Biochemist: The target is a bacterial DNA repair protein, with this sequence: MKKEMIKNNVTKIHEVGIVYKRKLFDEMITIKSSRDIDTFLRKTIDLEIVDLKEVFWVILLNNSHKILGLSEIGVGDAKGVIVNTIEIFQLAIKTNATSIVICHNHPSGKLVASRQDKSITQKIKQAAELFSIKLLDHIIITSEHYYSFSDDMIL

The starting design is a 68-residue minibinder: GEDTKIFRFYLNEDIKAVVEENEDYVQAKYPNGTIDRAEAEDFESRSELLLYMLRKMDEYEEELEEEQ

How does it sit?

Structural biologist: It lays a helix and a strand against a mostly helical patch. Every structure and outcome here comes from computational prediction, with no assay behind it. On the binder's helix, Ser47, Leu50, Leu51, Leu54 and Arg55 cover the target's Ile86, Phe89, Gln90, Ile93, Ala127 and Phe131, while Asp58 and Glu61 form salt bridges with its Lys123. The binder's first strand brings Phe7, Phe9 and Tyr10 alongside the target's Gln126 to Leu130. Every residue we number above 68 belongs to the target, and all swaps are in the binder.

Biochemist: What does p.Leu50Lys do? That helix leucine rests on the target's Phe131.

Structural biologist: The mutant is predicted to bind more tightly and becomes the current lead. Lys50 touches both Phe131 and Leu130, and hydrogen bonds to the Leu130 backbone. Its long stem probably preserves the greasy contact while its amine adds a polar anchor.

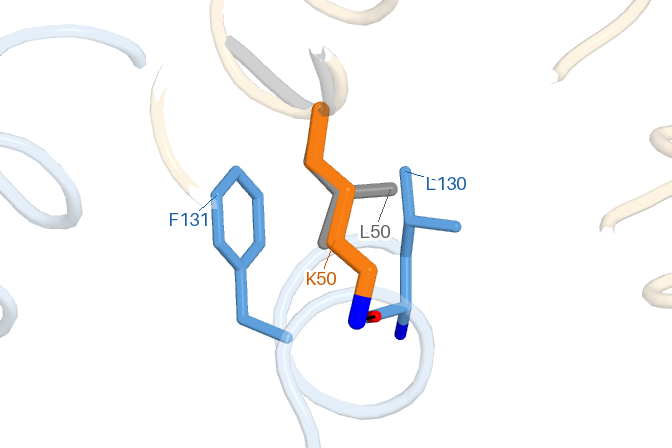
The p.Leu50Lys swap beside Leu130 and Phe131, with the old side chain gray, the new one orange and target residues blue. Each close-up shows one of several predicted models, with close polar atoms joined by dashes; the description keeps to bonds found in a majority of the models.

Biochemist: What about p.Lys5Arg with p.Phe9Trp, on the first strand? Lys5 has no steady partner, and Phe9 lies against the target's Gln126 and Ala127.

Structural biologist: Predicted binding is sharply reduced. No reliable pose emerges, and this pair alone cannot show which swap is responsible.

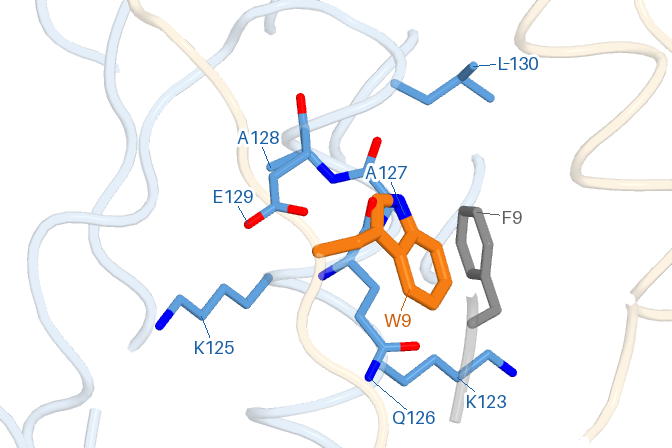
The p.Phe9Trp swap near Gln126, Ala127 and Leu130, overlaid on the earlier pose.

Biochemist: And p.Phe9Trp alone, against those same Gln126 and Ala127?

Structural biologist: It also ranks far worse, with no dependable placement. The larger ring may be hard to accommodate in this particular background.

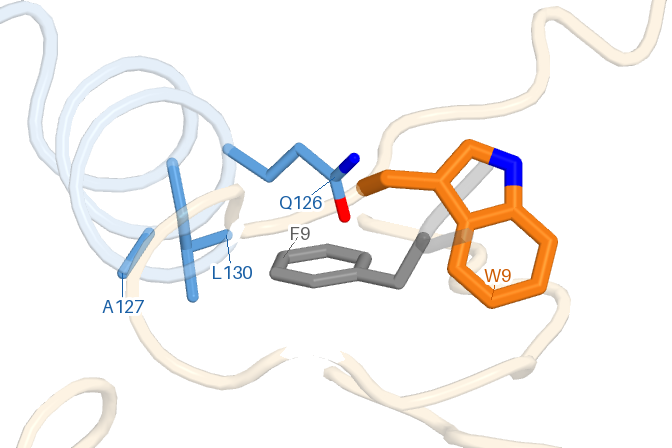
The p.Phe9Trp swap with Gln126, Ala127 and Leu130, overlaid on the earlier pose.

Biochemist: Take p.Val19Ala, p.Asp58Ala and p.Glu61Val. Val19, on the second strand, grazes the target's Leu130. Both helix acids pair with Lys123, and Asp58 also hydrogen bonds to Thr85.

Structural biologist: That mutant comes out far behind in the prediction, and its position is uncertain. Removing both acids near Lys123 could be costly, though the three swaps cannot be separated.

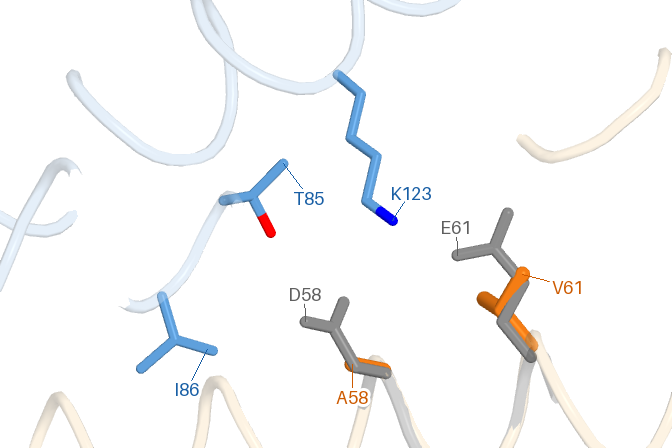
The p.Asp58Ala and p.Glu61Val swaps near Thr85, Ile86 and Lys123, overlaid on the earlier pose.

Biochemist: How does p.Lys5Arg fare by itself, replacing that unpartnered lysine?

Structural biologist: It is predicted to bind more weakly. Arg5 hydrogen bonds to the target's Leu130 backbone, and the binder's Glu21 gains contact with Leu130, so the contacts don't explain the loss.

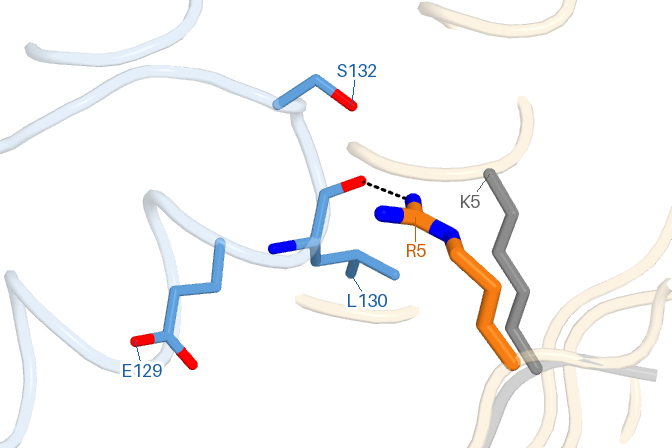
The p.Lys5Arg swap near Glu129, Leu130 and Ser132.

Biochemist: Helix residue Leu54 nestles among the target's Ile86, Phe89, Ala127 and Phe131. What happens with p.Leu54Trp?

Structural biologist: It is predicted to be severely damaging. The binder finds no convincing fit, probably because tryptophan is too bulky for so enclosed a spot.

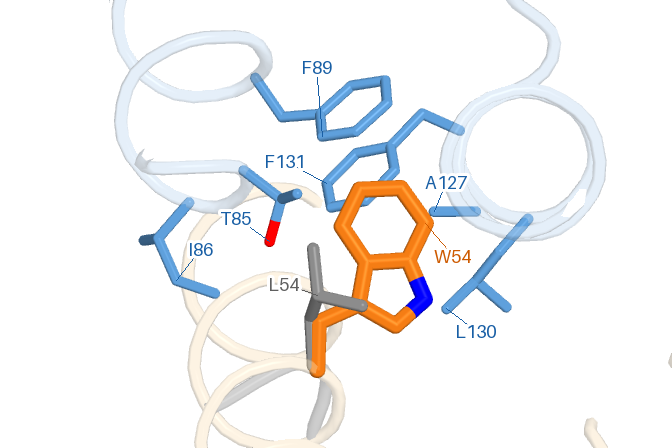
The p.Leu54Trp swap among Ile86, Phe89, Ala127 and Phe131, overlaid on the earlier pose.

Biochemist: Its neighbor Arg55 leans on the target's Ile86. What of p.Arg55Asp?

Structural biologist: Predicted binding drops steeply, and the pose is unresolved. Aspartate lacks arginine's long stem and would put a charge close to a hydrophobic residue, which may account for it.

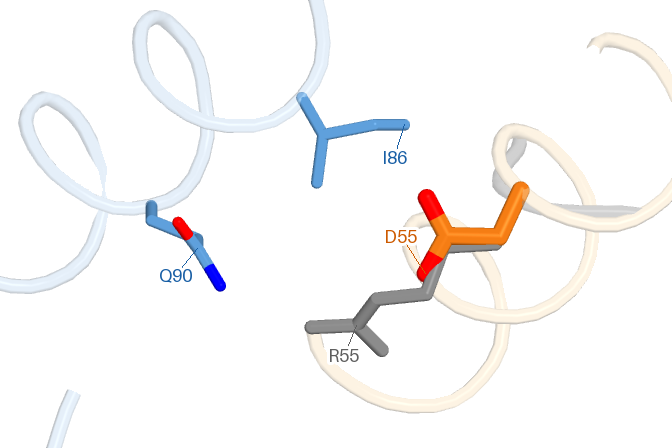
The p.Arg55Asp swap near Ile86 and Gln90, overlaid on the earlier pose.

Biochemist: And p.Ser47Ala, where the helix meets the target's Ile93?

Structural biologist: Predicted binding is essentially unchanged, so the current lead keeps serine. Alanine makes the same contact, suggesting the hydroxyl contributes little.

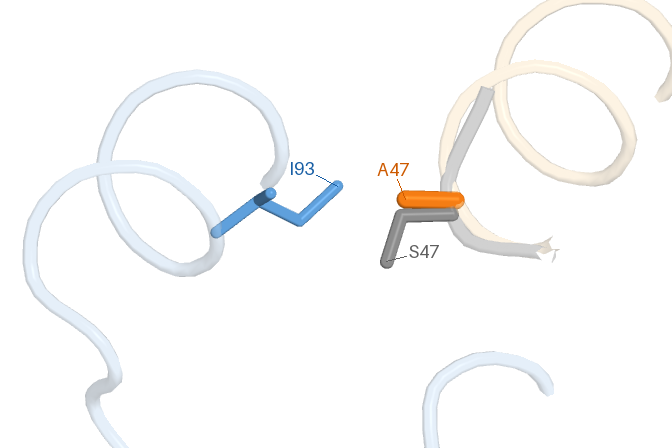
The p.Ser47Ala swap beside Ile93.

Biochemist: Now combine p.Lys5Arg, p.Phe9Trp, p.Lys16Glu and p.Asp58Met. Neither lysine has a steady partner, Phe9 meets the target's Gln126 and Ala127, and Asp58 engages Thr85 and Lys123.

Structural biologist: This mutant comes out ahead in the prediction, and all four swaps enter the current lead. Arg5 hydrogen bonds to the Glu129 backbone, Trp9 keeps phenylalanine's partners, and Met58 trades polar bonds for packing against Thr85 and Ile86. Glu16 makes no steady contact. The binder's Phe7 loses touch with Glu129, and its Asn12 loses a backbone hydrogen bond to Gln122. Since the first two swaps ranked far worse as a pair, Met58, Glu16 or both must change the picture. Extra hydrophobic cover from methionine is a plausible reason.

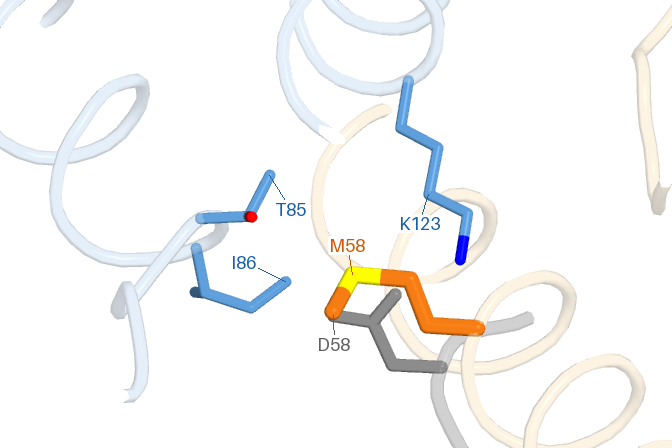
The p.Asp58Met swap with Thr85, Ile86 and Lys123.

Biochemist: Consider p.Arg5Lys, p.Leu51Met, p.Leu54Met and p.Glu61Asp. Arg5 bonds to the target's Glu129 backbone and Glu61 to Lys123. Leu51 contacts Phe89, Gln90, Ile93 and Phe131, and Leu54 contacts Ile86, Ala127 and Phe131.

Structural biologist: The set ranks far worse, with no trustworthy pose. Each swap is conservative, but together they may disturb both the central packing and the reach of the flanking charges.

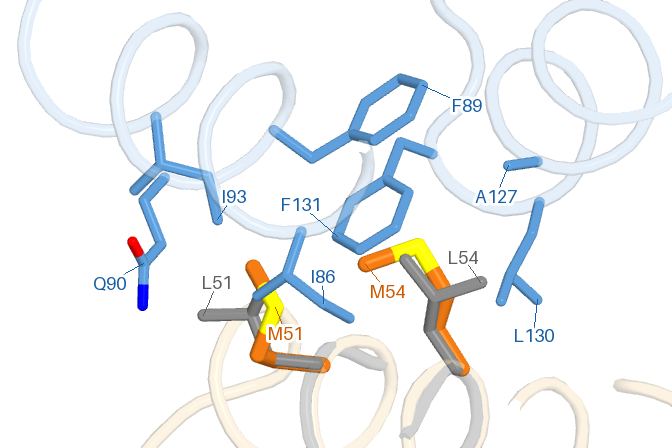
The p.Leu51Met and p.Leu54Met swaps near Ile86, Phe89, Ile93 and Phe131.

Biochemist: What about p.Glu21Trp with p.Glu61Asp? Glu21, on the second strand, only brushes the target's Leu130, while Glu61 pairs with Lys123.

Structural biologist: The mutant is predicted to bind much more weakly and has no settled orientation. Aspartate may reach Lys123 poorly, or tryptophan may crowd the edge of the interface.

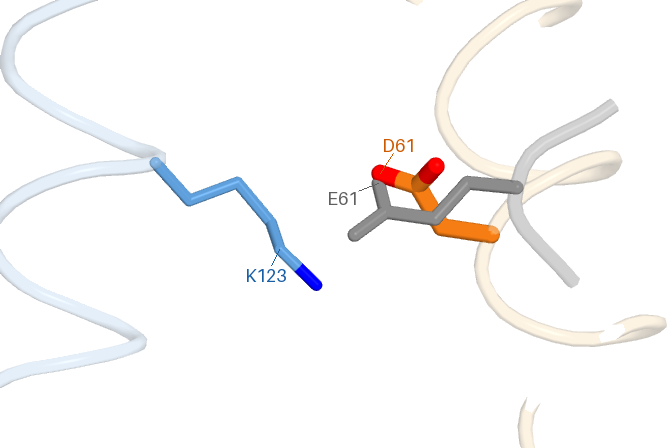
The p.Glu61Asp swap near Lys123.

Biochemist: Then p.Leu51Ala, p.Leu54Glu and p.Glu65Lys? The leucines cover the hydrophobic patch around the target's Phe131, and Glu65, farther along the helix, has no steady partner.

Structural biologist: Together they are predicted to be very damaging, leaving no credible pose. Shrinking one leucine and charging the other probably spoils the hydrophobic fit, though Lys65 could contribute.

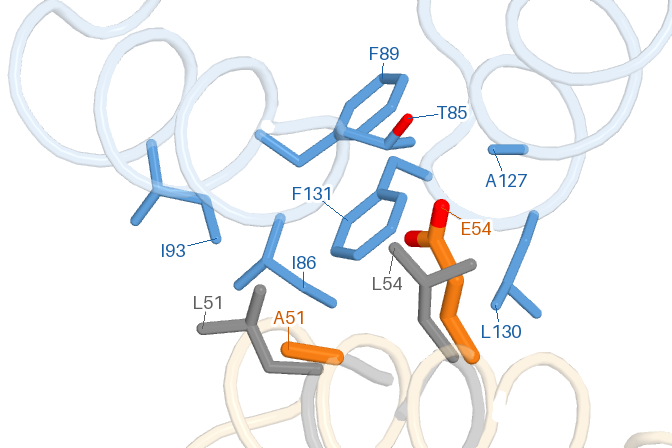
The p.Leu51Ala and p.Leu54Glu swaps near Ile86, Phe89, Ile93 and Phe131, overlaid on the earlier pose.

Biochemist: Take p.Phe7Leu, p.Tyr10Lys and p.Ser47Ala. Phe7 touches the target's Leu130, Tyr10 makes a backbone hydrogen bond to Gln126, and Ser47 meets Ile93.

Structural biologist: Predicted binding is improved, and the current lead takes all three. Each keeps its contact, and Arg5 gains a hydrogen bond to the Leu130 backbone. Ala47 was neutral earlier, so the strand swaps may be letting that strand settle better, but neither is isolated.

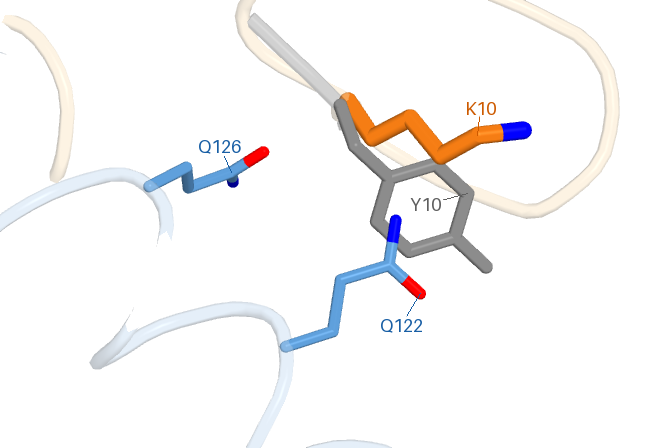
The p.Tyr10Lys swap near Gln122 and Gln126.

Biochemist: How about p.Ala47Leu, p.Met57Phe and p.Glu61Tyr, all on the helix? Ala47 sits against the target's Ile93, Met57 skims Leu130, and Glu61 now only grazes Lys123 and Gln126.

Structural biologist: The mutant falls far behind in the prediction and cannot be placed with assurance. Three larger side chains may crowd the interface, and an acid near Lys123 is gone too.

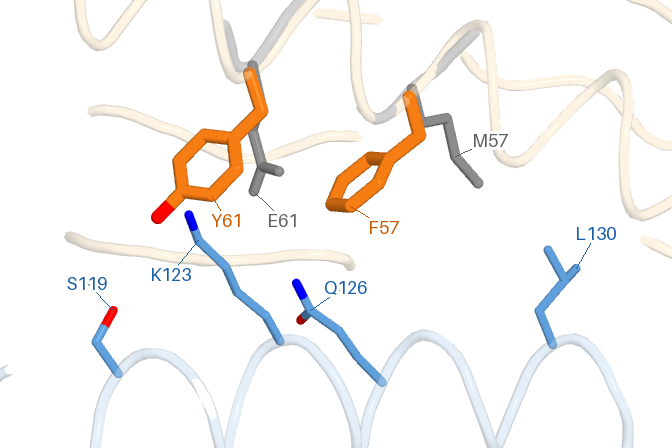
The p.Met57Phe and p.Glu61Tyr swaps near Lys123, Gln126 and Leu130, overlaid on the earlier pose.

Biochemist: And p.Arg5Asn, p.Ala47Arg and p.Leu51Met? Arg5 bonds to the target's backbone at Glu129 and Leu130, Ala47 meets Ile93, and Leu51 contacts Phe89, Gln90, Ile93 and Phe131.

Structural biologist: That ranks worse. Asn5 loses the backbone bonds, Arg47 keeps Ile93 and adds a hydrogen bond to Asn96, and Met51 exchanges Ile93 for Ile86. The shorter residue at position 5 may cost more than the new contacts return.

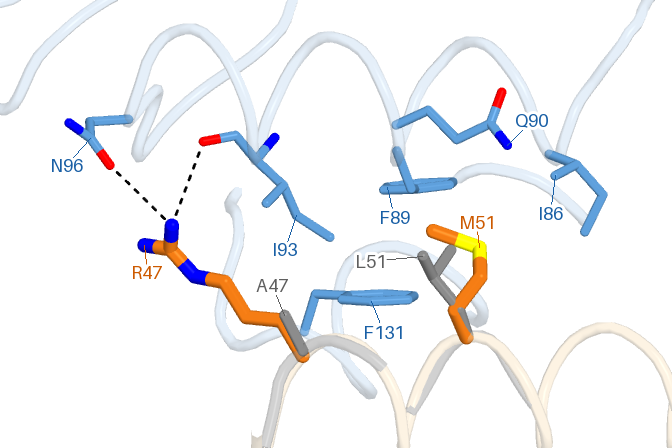
The p.Leu51Met and p.Ala47Arg swaps near Ile86, Ile93 and Asn96, with the old binder overlaid on the new pose.

Biochemist: What does p.Leu51Val do alone, given leucine's contacts with Phe89, Gln90, Ile93 and Phe131?

Structural biologist: It is predicted to be tolerated, ranking about level, and the current lead keeps leucine. Valine retains only Phe131, so leucine's wider reach seems dispensable here.

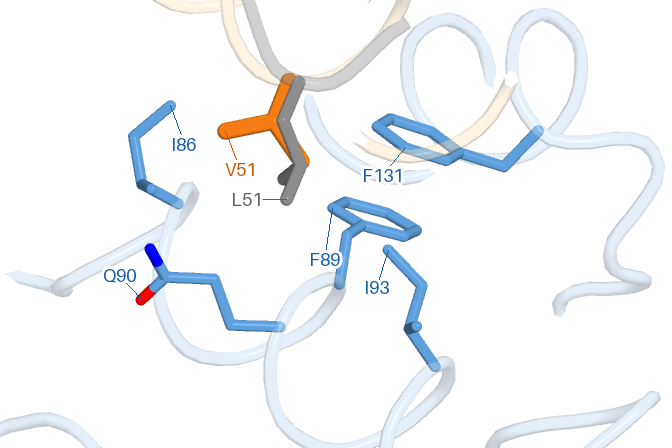
The p.Leu51Val swap near Phe89, Gln90, Ile93 and Phe131.

Biochemist: Consider p.Glu39Asp with p.Met57Leu. Glu39, on the fourth strand, has no steady partner, and Met57 skims the target's Leu130.

Structural biologist: The pair is predicted to be advantageous and joins the current lead. Asp39 remains unpartnered and Leu57 still makes only glancing contact, but Trp9 now reaches Leu130. The benefit may be indirect, through the binder's own packing, and neither swap can claim it alone.

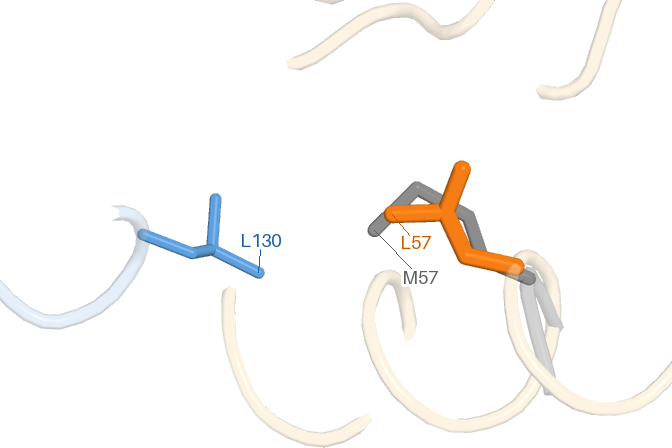
The p.Met57Leu swap near Leu130.

Biochemist: What about p.Lys29Thr, p.Glu65Ala and p.Glu66Ala? Glu65 now forms a salt bridge with the target's Lys123, while Glu66 and the third strand's Lys29 have no steady partners.

Structural biologist: Predicted binding stays about the same, so these are not kept. None of the new residues holds a contact, suggesting that this salt bridge near the helix end matters little.

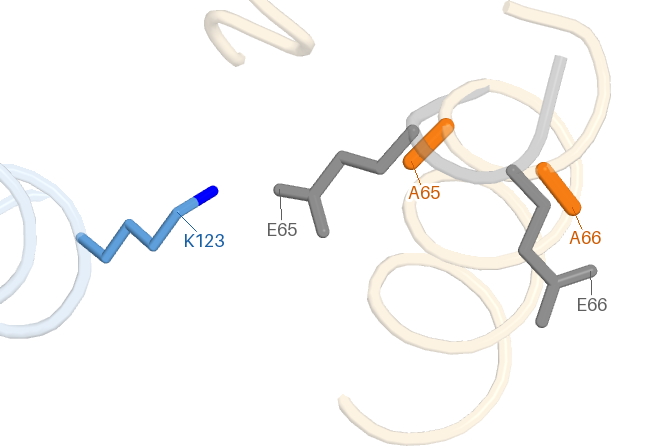
The p.Glu65Ala and p.Glu66Ala swaps near Lys123.

Biochemist: And p.Glu13Leu with p.Glu21Asp? Glu13 is an unpartnered loop residue, and Glu21 brushes the target's Leu130.

Structural biologist: The mutant is predicted to bind more weakly. Leu13 finds no partner and Asp21 still only grazes Leu130, but Trp9 loses Leu130 and Arg55 loses Ile86. A subtle shift in seating may be responsible.

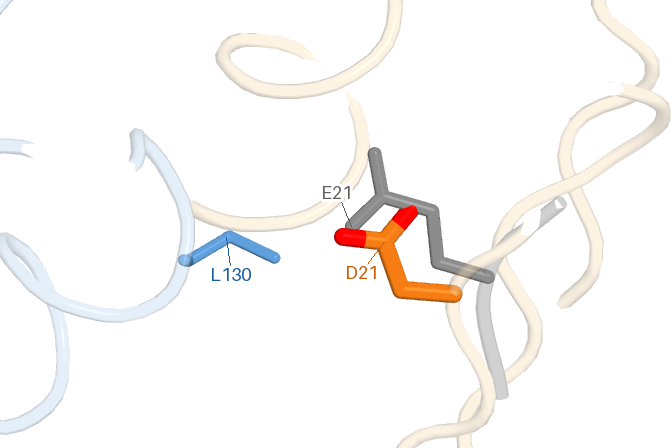
The p.Glu21Asp swap near Leu130.

Biochemist: Which design is best overall?

Structural biologist: The current lead, carrying p.Lys5Arg, p.Phe7Leu, p.Phe9Trp, p.Tyr10Lys, p.Lys16Glu, p.Glu39Asp, p.Ser47Ala, p.Leu50Lys, p.Met57Leu and p.Asp58Met. It ranks far better than the start, and its interface is predicted with confidence.

Its sequence is: GEDTRILRWKLNEDIEAVVEENEDYVQAKYPNGTIDRADAEDFESRAELKLYMLRKLMEYEEELEEEQ

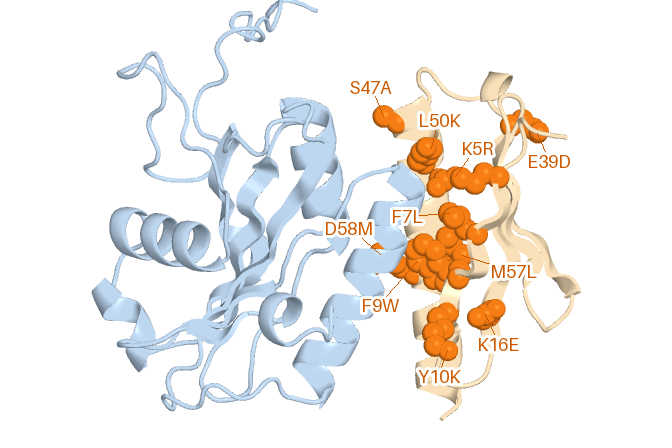
The final complex, with the target pale blue, the binder pale orange and side chains that differ from the start as orange spheres.

Biochemist: So what does this target want from a binder?

Structural biologist: The predictions favor a helix with medium-sized hydrophobic residues over the target's Ile86, Phe89, Ile93 and Phe131. That means leucine at binder position 54 and leucine or valine at 51, flanked by a small residue at 47, Arg55 against Ile86, and Met58 against Thr85 and Ile86. Lys50 has the clearest individual support, combining packing with a hydrogen bond to the target's Leu130 backbone.

On the strand, they favor Leu7 and Trp9 against Leu130, a backbone bond from position 10 to Gln126, and Arg5 reaching the backbone of Glu129 and Leu130. Arg5 and Trp9 come out ahead only in company, with Met58 and Glu16 present. Glu61 near Lys123 looks worth keeping, although it is never changed alone, while Glu65 seems optional.

The predictions argue against tryptophan at 54 and aspartate at 55 and, less directly, against burying a charge in the hydrophobic patch or enlarging several rim residues at once.